Sequence variants of a minibinder against a barstar domain-containing protein

The binder covers a mostly helical, strongly acidic surface of a barstar (barnase inhibitor) domain-containing protein. An aspartate-rich stretch forms one part of this surface, and a second stretch presents two isoleucines and a tyrosine among further acidic side chains.

Target sequence: MKIYSADTWTVEELREQAADAGRRVLVIPAADTKRAVLQTFGEVLDFPEHYGVNLDALNDSLHDFADTVTDDGKEPLTFIWQVPAAFRSDRSFGIICEILQDAESYAGKGLSVITVCL

Starting minibinder, 94 residues: SDEEEAQRANLKILRKYDRLARAVRKAAERLKKKGVRSEAVRIGEELIEEFNEIRAKYPDLSGDPEEVKRDFGKIDRPLREVLAKLEEEEKAAQ

Structure prediction before any mutation:
């Protein structure tokens, strides 16, 4: 998983690069708290109603999502996760990054994650 | 912090068993779509329920990593054995 500063690379530039490489792009908007971040992932990725909005639920749901990309032969996908300063200092930031790296590794070329620190 | 270190350890444990459980679930689902309802499919489904029950005990990557490891360890061999049997059945059903 690649992590960028918004001062160096804009979200729009990164979206453009992924699209030029033939990848679908989804932007995960900035949220300030652990719960809001987890909810935002669920909303953008259309996680099922039983999504528990916690770290193990995120891990489970991201791997389910990765399976839909890899098993169904869909076009490869790039997430661009926007991270505000308030959440960058949250203790859950590093753990969520590990979960995203895991999902990326699990999916191989089918899923890529870009984190942009605002 | 000690909580953050435990959560990272628990994530590594969960990763191992989640990947095993997913492989079992997917193999069982493929066999069921072909109309195969073997004992291995039934055992696989029961182990997935047990995996989910164990996971539910440790929400948000909580818990003492040694306890978490022991709980998931109870299904380690059963998951690996049922997965191998499901994979054999898939080859036979091709």

All structures and effects described here come from computational prediction, and none has been measured. Each variant is built on, and compared with, the parent sequence, meaning the best design up to that point. At the start, the binder meets the target mainly through helix 1, assisted by its Arg55 in helix 2 and its loop residues Asp60 and Leu61. The target also has an Asp60.

The binder is modified through R22Y, and its predicted affinity for the target falls sharply. In helix 1, binder Arg22 forms salt bridges with target Asp60, Asp64 and Asp67, hydrogen-bonds to the backbone of that Asp60, and rests against target His63, Asp64 and Tyr106. With tyrosine, the binder cannot be placed reliably, probably because a neutral ring cannot pair with the clustered carboxylates.

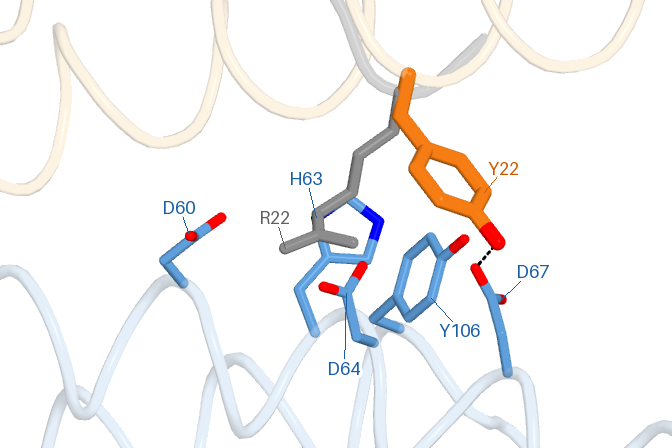
R22Y beside target Asp60, His63, Asp64, Asp67 and Tyr106, with the old side chain in gray, the new one in orange and target residues in blue. Throughout, dashed lines are the polar contacts of just the one model drawn; the text goes by what most predictions agree on, which may be fewer bonds.

Per the model, R77K probably enhances recognition of the target. Neither arginine nor lysine at this helix 3 position keeps in contact with the target. Elsewhere, binder Asp18 exchanges an unfavorable approach to target Asp60 for a hydrogen bond with target Asn59, and binder Arg55 moves its salt bridge from target Asp60 to Asp56. The contacts do not show how the edit would cause these shifts. R77K enters the parent sequence.

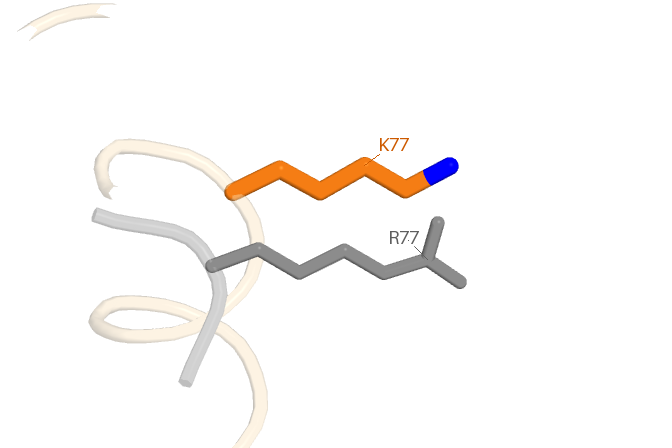
R77K, with no target residue near enough to be drawn.

Against the parent sequence, R19M+R22K is predicted to make a far poorer binder. In helix 1 of the parent, Arg19 hydrogen-bonds to the backbone of target Asp102 and lies against target Tyr106, while binder Arg22 holds the aspartate cluster. The variant has no dependable binding mode. Methionine removes a charge and lysine offers fewer hydrogen-bond donors than arginine, but the two effects cannot be separated.

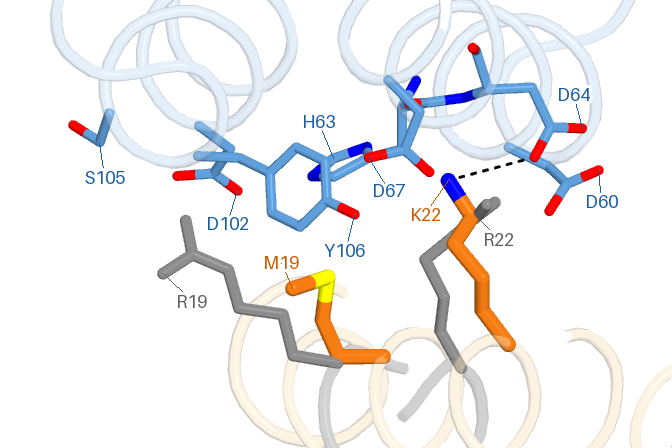
R19M+R22K near target Asp60, His63, Asp64, Asp67, Asp102 and Tyr106.

The computed outcome of R19F+R25N is a less stable complex. Binder Phe19 loses the arginine's contacts with target Asp102 and Tyr106. Further along helix 1, Arg25 only grazes target Asp64, and the asparagine replacing it finds no lasting partner. Position 19 gives up more and may account for more of the loss, although this variant isolates neither edit.

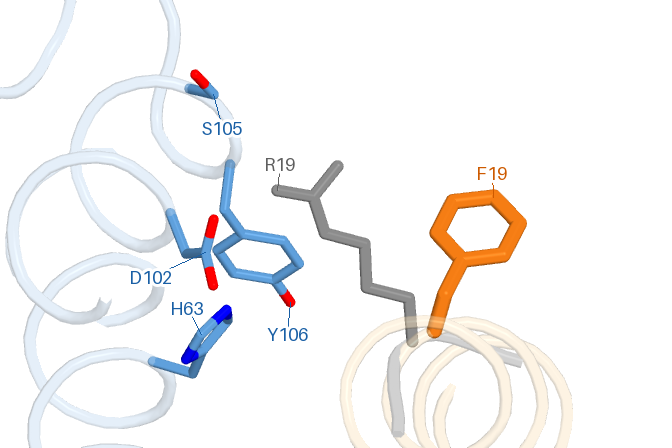
R19F with target His63, Asp102, Ser105 and Tyr106.

When D60S is introduced into the parent sequence, predicted binding is greatly weakened. The binder's loop residue Asp60 forms a salt bridge with target Lys34, touches target Leu55 and hydrogen-bonds to its backbone. Its own backbone bonds to target Asp56, despite their like charges. The serine variant yields no trustworthy complex, suggesting that a short, neutral side chain cannot secure this edge of the interface.

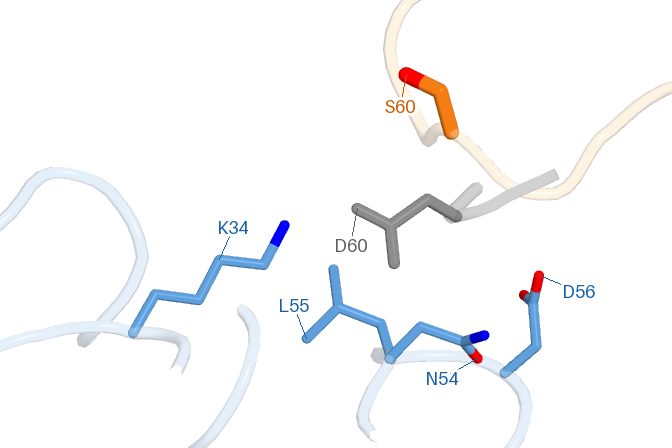
D60S overlaid on the earlier design's pose, with target Lys34, Asn54, Leu55 and Asp56.

With R22E as the modification, the binder's modelled affinity falls. Binder Glu22 retains none of the arginine's contacts, and the binder sits differently on the target. A likely cause is repulsion between the new carboxylate and target Asp60, Asp64 and Asp67.

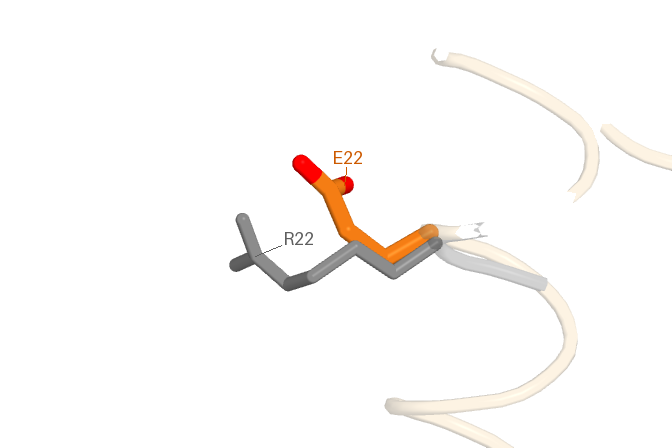
R22E with the old binder overlaid on the new pose, and no target residue within drawing range.

According to the model, R19V probably impairs recognition of the target. Binder Val19 keeps neither the hydrogen bond to the backbone of target Asp102 nor the contact with target Tyr106. As in the phenylalanine variant, binder Leu11 parts from target Ile95 and binder Asp18 from target Asn59. This single edit shows that position 19 matters in itself, plausibly because it needs both reach and a polar tip.

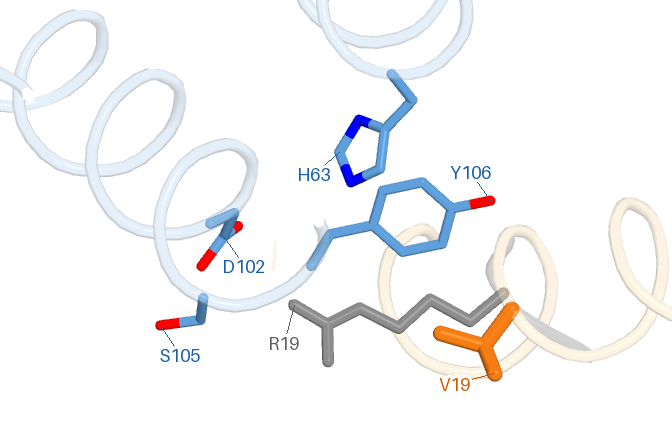
R19V with target His63, Asp102, Ser105 and Tyr106.

Relative to the parent sequence, R22Q is expected to give a much poorer binder. Glutamine can donate hydrogen bonds but cannot replace the salt bridges to target Asp60, Asp64 and Asp67, and no convincing bound arrangement emerges. Polarity alone appears insufficient here.

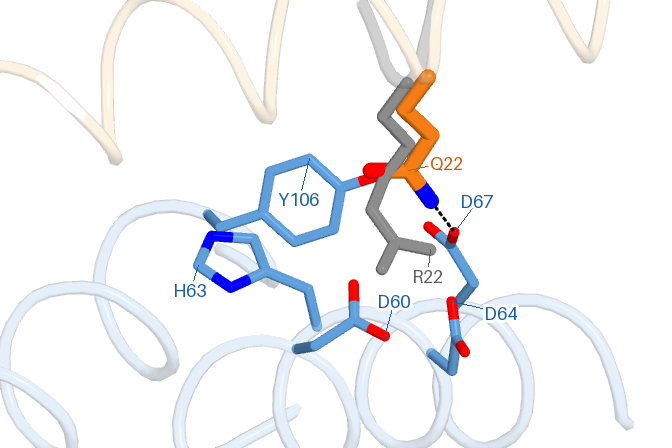
R22Q with target Asp60, His63, Asp64, Asp67 and Tyr106.

The predicted effect of R15L is to stabilize the complex. In helix 1, binder Arg15 both lies against target Asp102 and forms a salt bridge with it, whereas leucine keeps only the packing. Binder Arg19 now pairs with target Asp102, and binder Arg25 with target Asp67, although some contact with target Asn59, Ile95 and Glu98 is lost. The charge at position 15 may be dispensable because Arg19, a turn away, can supply it. R15L is carried forward.

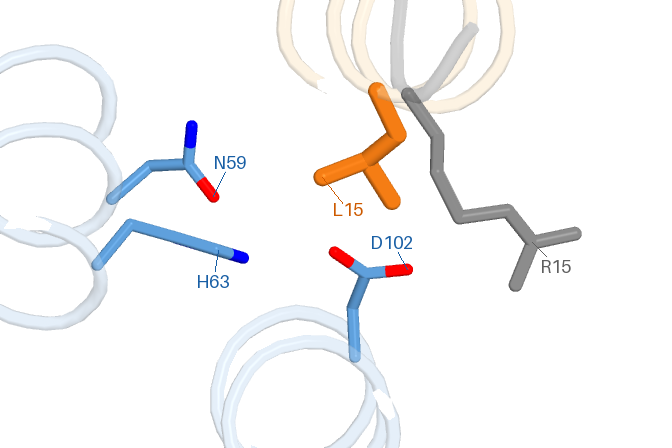
R15L with target Asn59, His63 and Asp102.

When R22E is introduced into this updated parent sequence, modelled binding is severely weakened. The parent's Arg22 still bridges the same target aspartates, and this time charge reversal leaves no credible placement at all. Dependence on this arginine evidently persists after R15L.

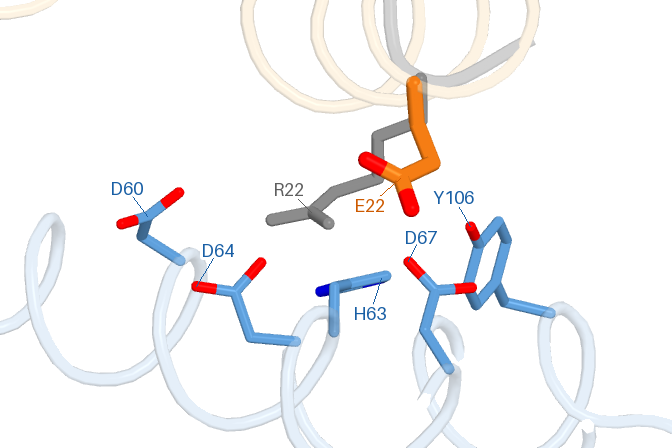
R22E overlaid on the earlier design's pose, with target Asp60, His63, Asp64, Asp67 and Tyr106.

The binder is altered by E4Y, and its predicted affinity holds about steady. Near the start of helix 1, binder Glu4 leans on target Arg91. The larger tyrosine also reaches target Ile95, while binder Arg8 loses touch with target Gly94. Gain and loss may offset one another, and the parent sequence is unchanged.

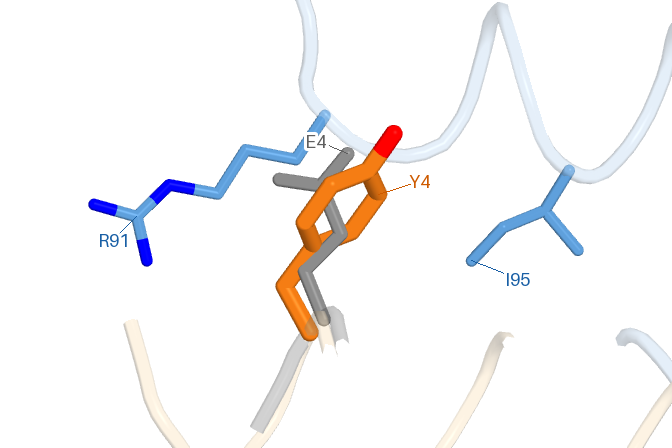
E4Y with target Arg91 and Ile95.

Per the model, E4Y+K16A probably improves recognition of the target. Binder Tyr4 again spans target Arg91 and Ile95, while position 16 in helix 1 has no persistent target contact as lysine or alanine. Binder Arg8 shifts its packing from target Gly94 to Glu98, binder Lys26 gains a hydrogen bond to target Tyr106, and binder Arg55 gains a salt bridge to target Asp56. Since E4Y alone is neutral, K16A appears to supply the gain, by itself or together with the tyrosine. Alanine's preference for helices is one possible reason. Both edits join the parent sequence.

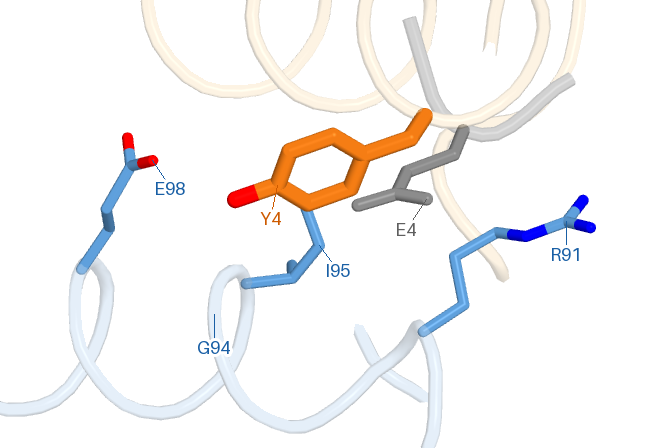
E4Y with target Arg91, Gly94, Ile95 and Glu98.

Compared with the parent sequence, R55K is predicted to leave a poorer binder. From helix 2, binder Arg55 lies across target Asp56 and Asp60 and forms salt bridges with both. Lysine keeps only the bridge to target Asp60, and binder Pro59 loses contacts with target Asn54 and Leu55. The broad guanidinium group seems able to span neighboring carboxylates that a single amine cannot.

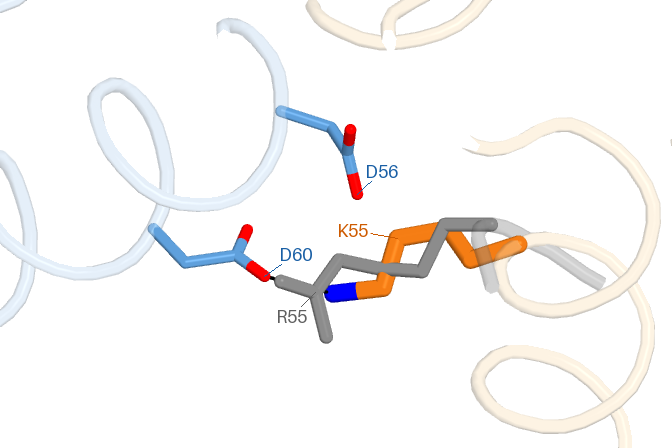
R55K with target Asp56 and Asp60.

The modelled outcome of L11A+R25Q is a strongly destabilized complex. In helix 1 of the parent, Leu11 nestles against target Glu98 and Ile99, and binder Arg25 pairs with target Asp64. The variant's position on the target is uncertain. Alanine removes hydrophobic bulk and glutamine removes a charge. The milder result of the earlier variant containing R25N points toward Leu11, but neither edit is tested alone.

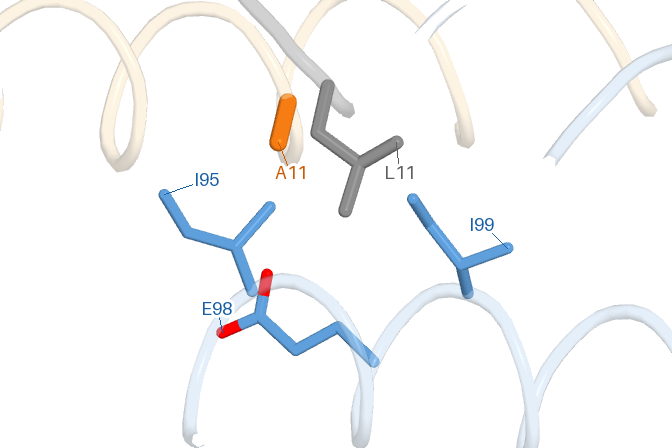
L11A with target Ile95, Glu98 and Ile99.

When N10V is placed in the parent sequence, computed binding is weakened. Neither side chain at this helix 1 position engages the target consistently. Farther away, binder Arg55 lets go of target Asp56 and binder Pro59 of target Asn54, while binder Asp60 settles against target Asn54 and Leu55. No contact at the edited site explains the result.

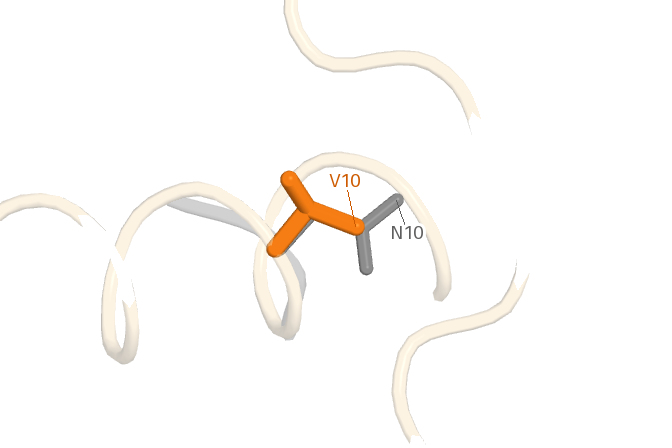
N10V, with no target residue close enough to appear.

The binder is modified through L15I, and its expected affinity falls. Both isomers touch target Asp102, but the variant loses the salt bridge from binder Glu3 to target Arg91, the packing of binder Arg8 against target Glu98, and the hydrogen bond from binder Lys26 to target Tyr106. Isoleucine branches next to the backbone and may change how helix 1 is seated, so shape appears to matter beyond hydrophobicity. Leucine is retained.

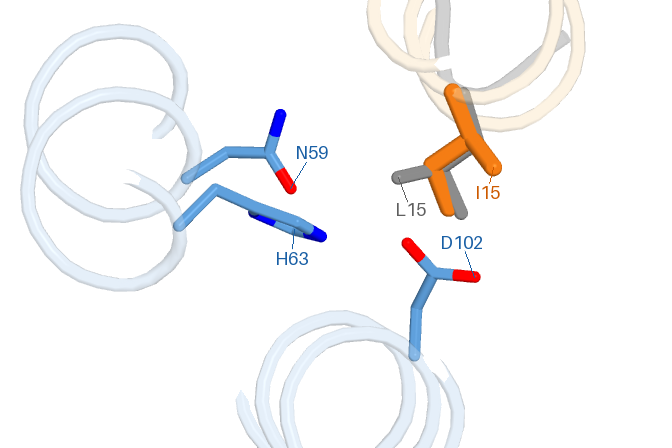
L15I with target Asn59, His63 and Asp102.

The best design overall carries E4Y+R15L+K16A+R77K. It is predicted to bind far better than the starting design, and its interface is modelled with confidence.

Final sequence: SDEYEAQRANLKILLAYDRLARAVRKAAERLKKKGVRSEAVRIGEELIEEFNEIRAKYPDLSGDPEEVKRDFGKIDKPLREVLAKLEEEEKAAQ

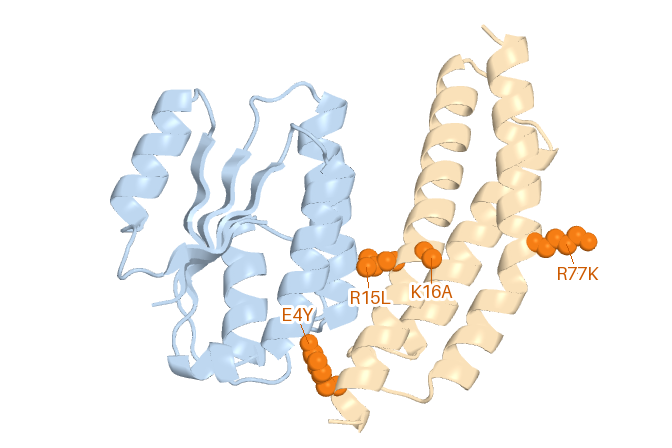
The whole final complex, with the target in pale blue, the binder in pale orange and side chains that differ from the start as orange spheres.

For this target, the predictions favor a helix that presents arginines to the acidic surface. Binder Arg22 is central, engaging target Asp60, Asp64 and Asp67, and every variant replacing it fares worse. Arginine is also preferred at binder position 19, against target Asp102 and Tyr106, and at position 55, across target Asp56 and Asp60. In the binder's loop, the predictions favor the opposite charge, an aspartate at position 60 facing target Lys34 and the Leu55 backbone.

Earlier in helix 1, the predictions favor packing: leucine over arginine or isoleucine at binder position 15, and probably leucine at position 11 beside target Ile99. Binder Tyr4 is accommodated at target Arg91 and Ile95 but brings no gain alone. Away from direct contact, the favored binder has Lys77, Ala16 (tested only with Tyr4) and its original Asn10. The changes to avoid are neutral or acidic residues at binder position 22, hydrophobic residues at 19, serine at 60, and lysine as a stand-in for arginine at 55.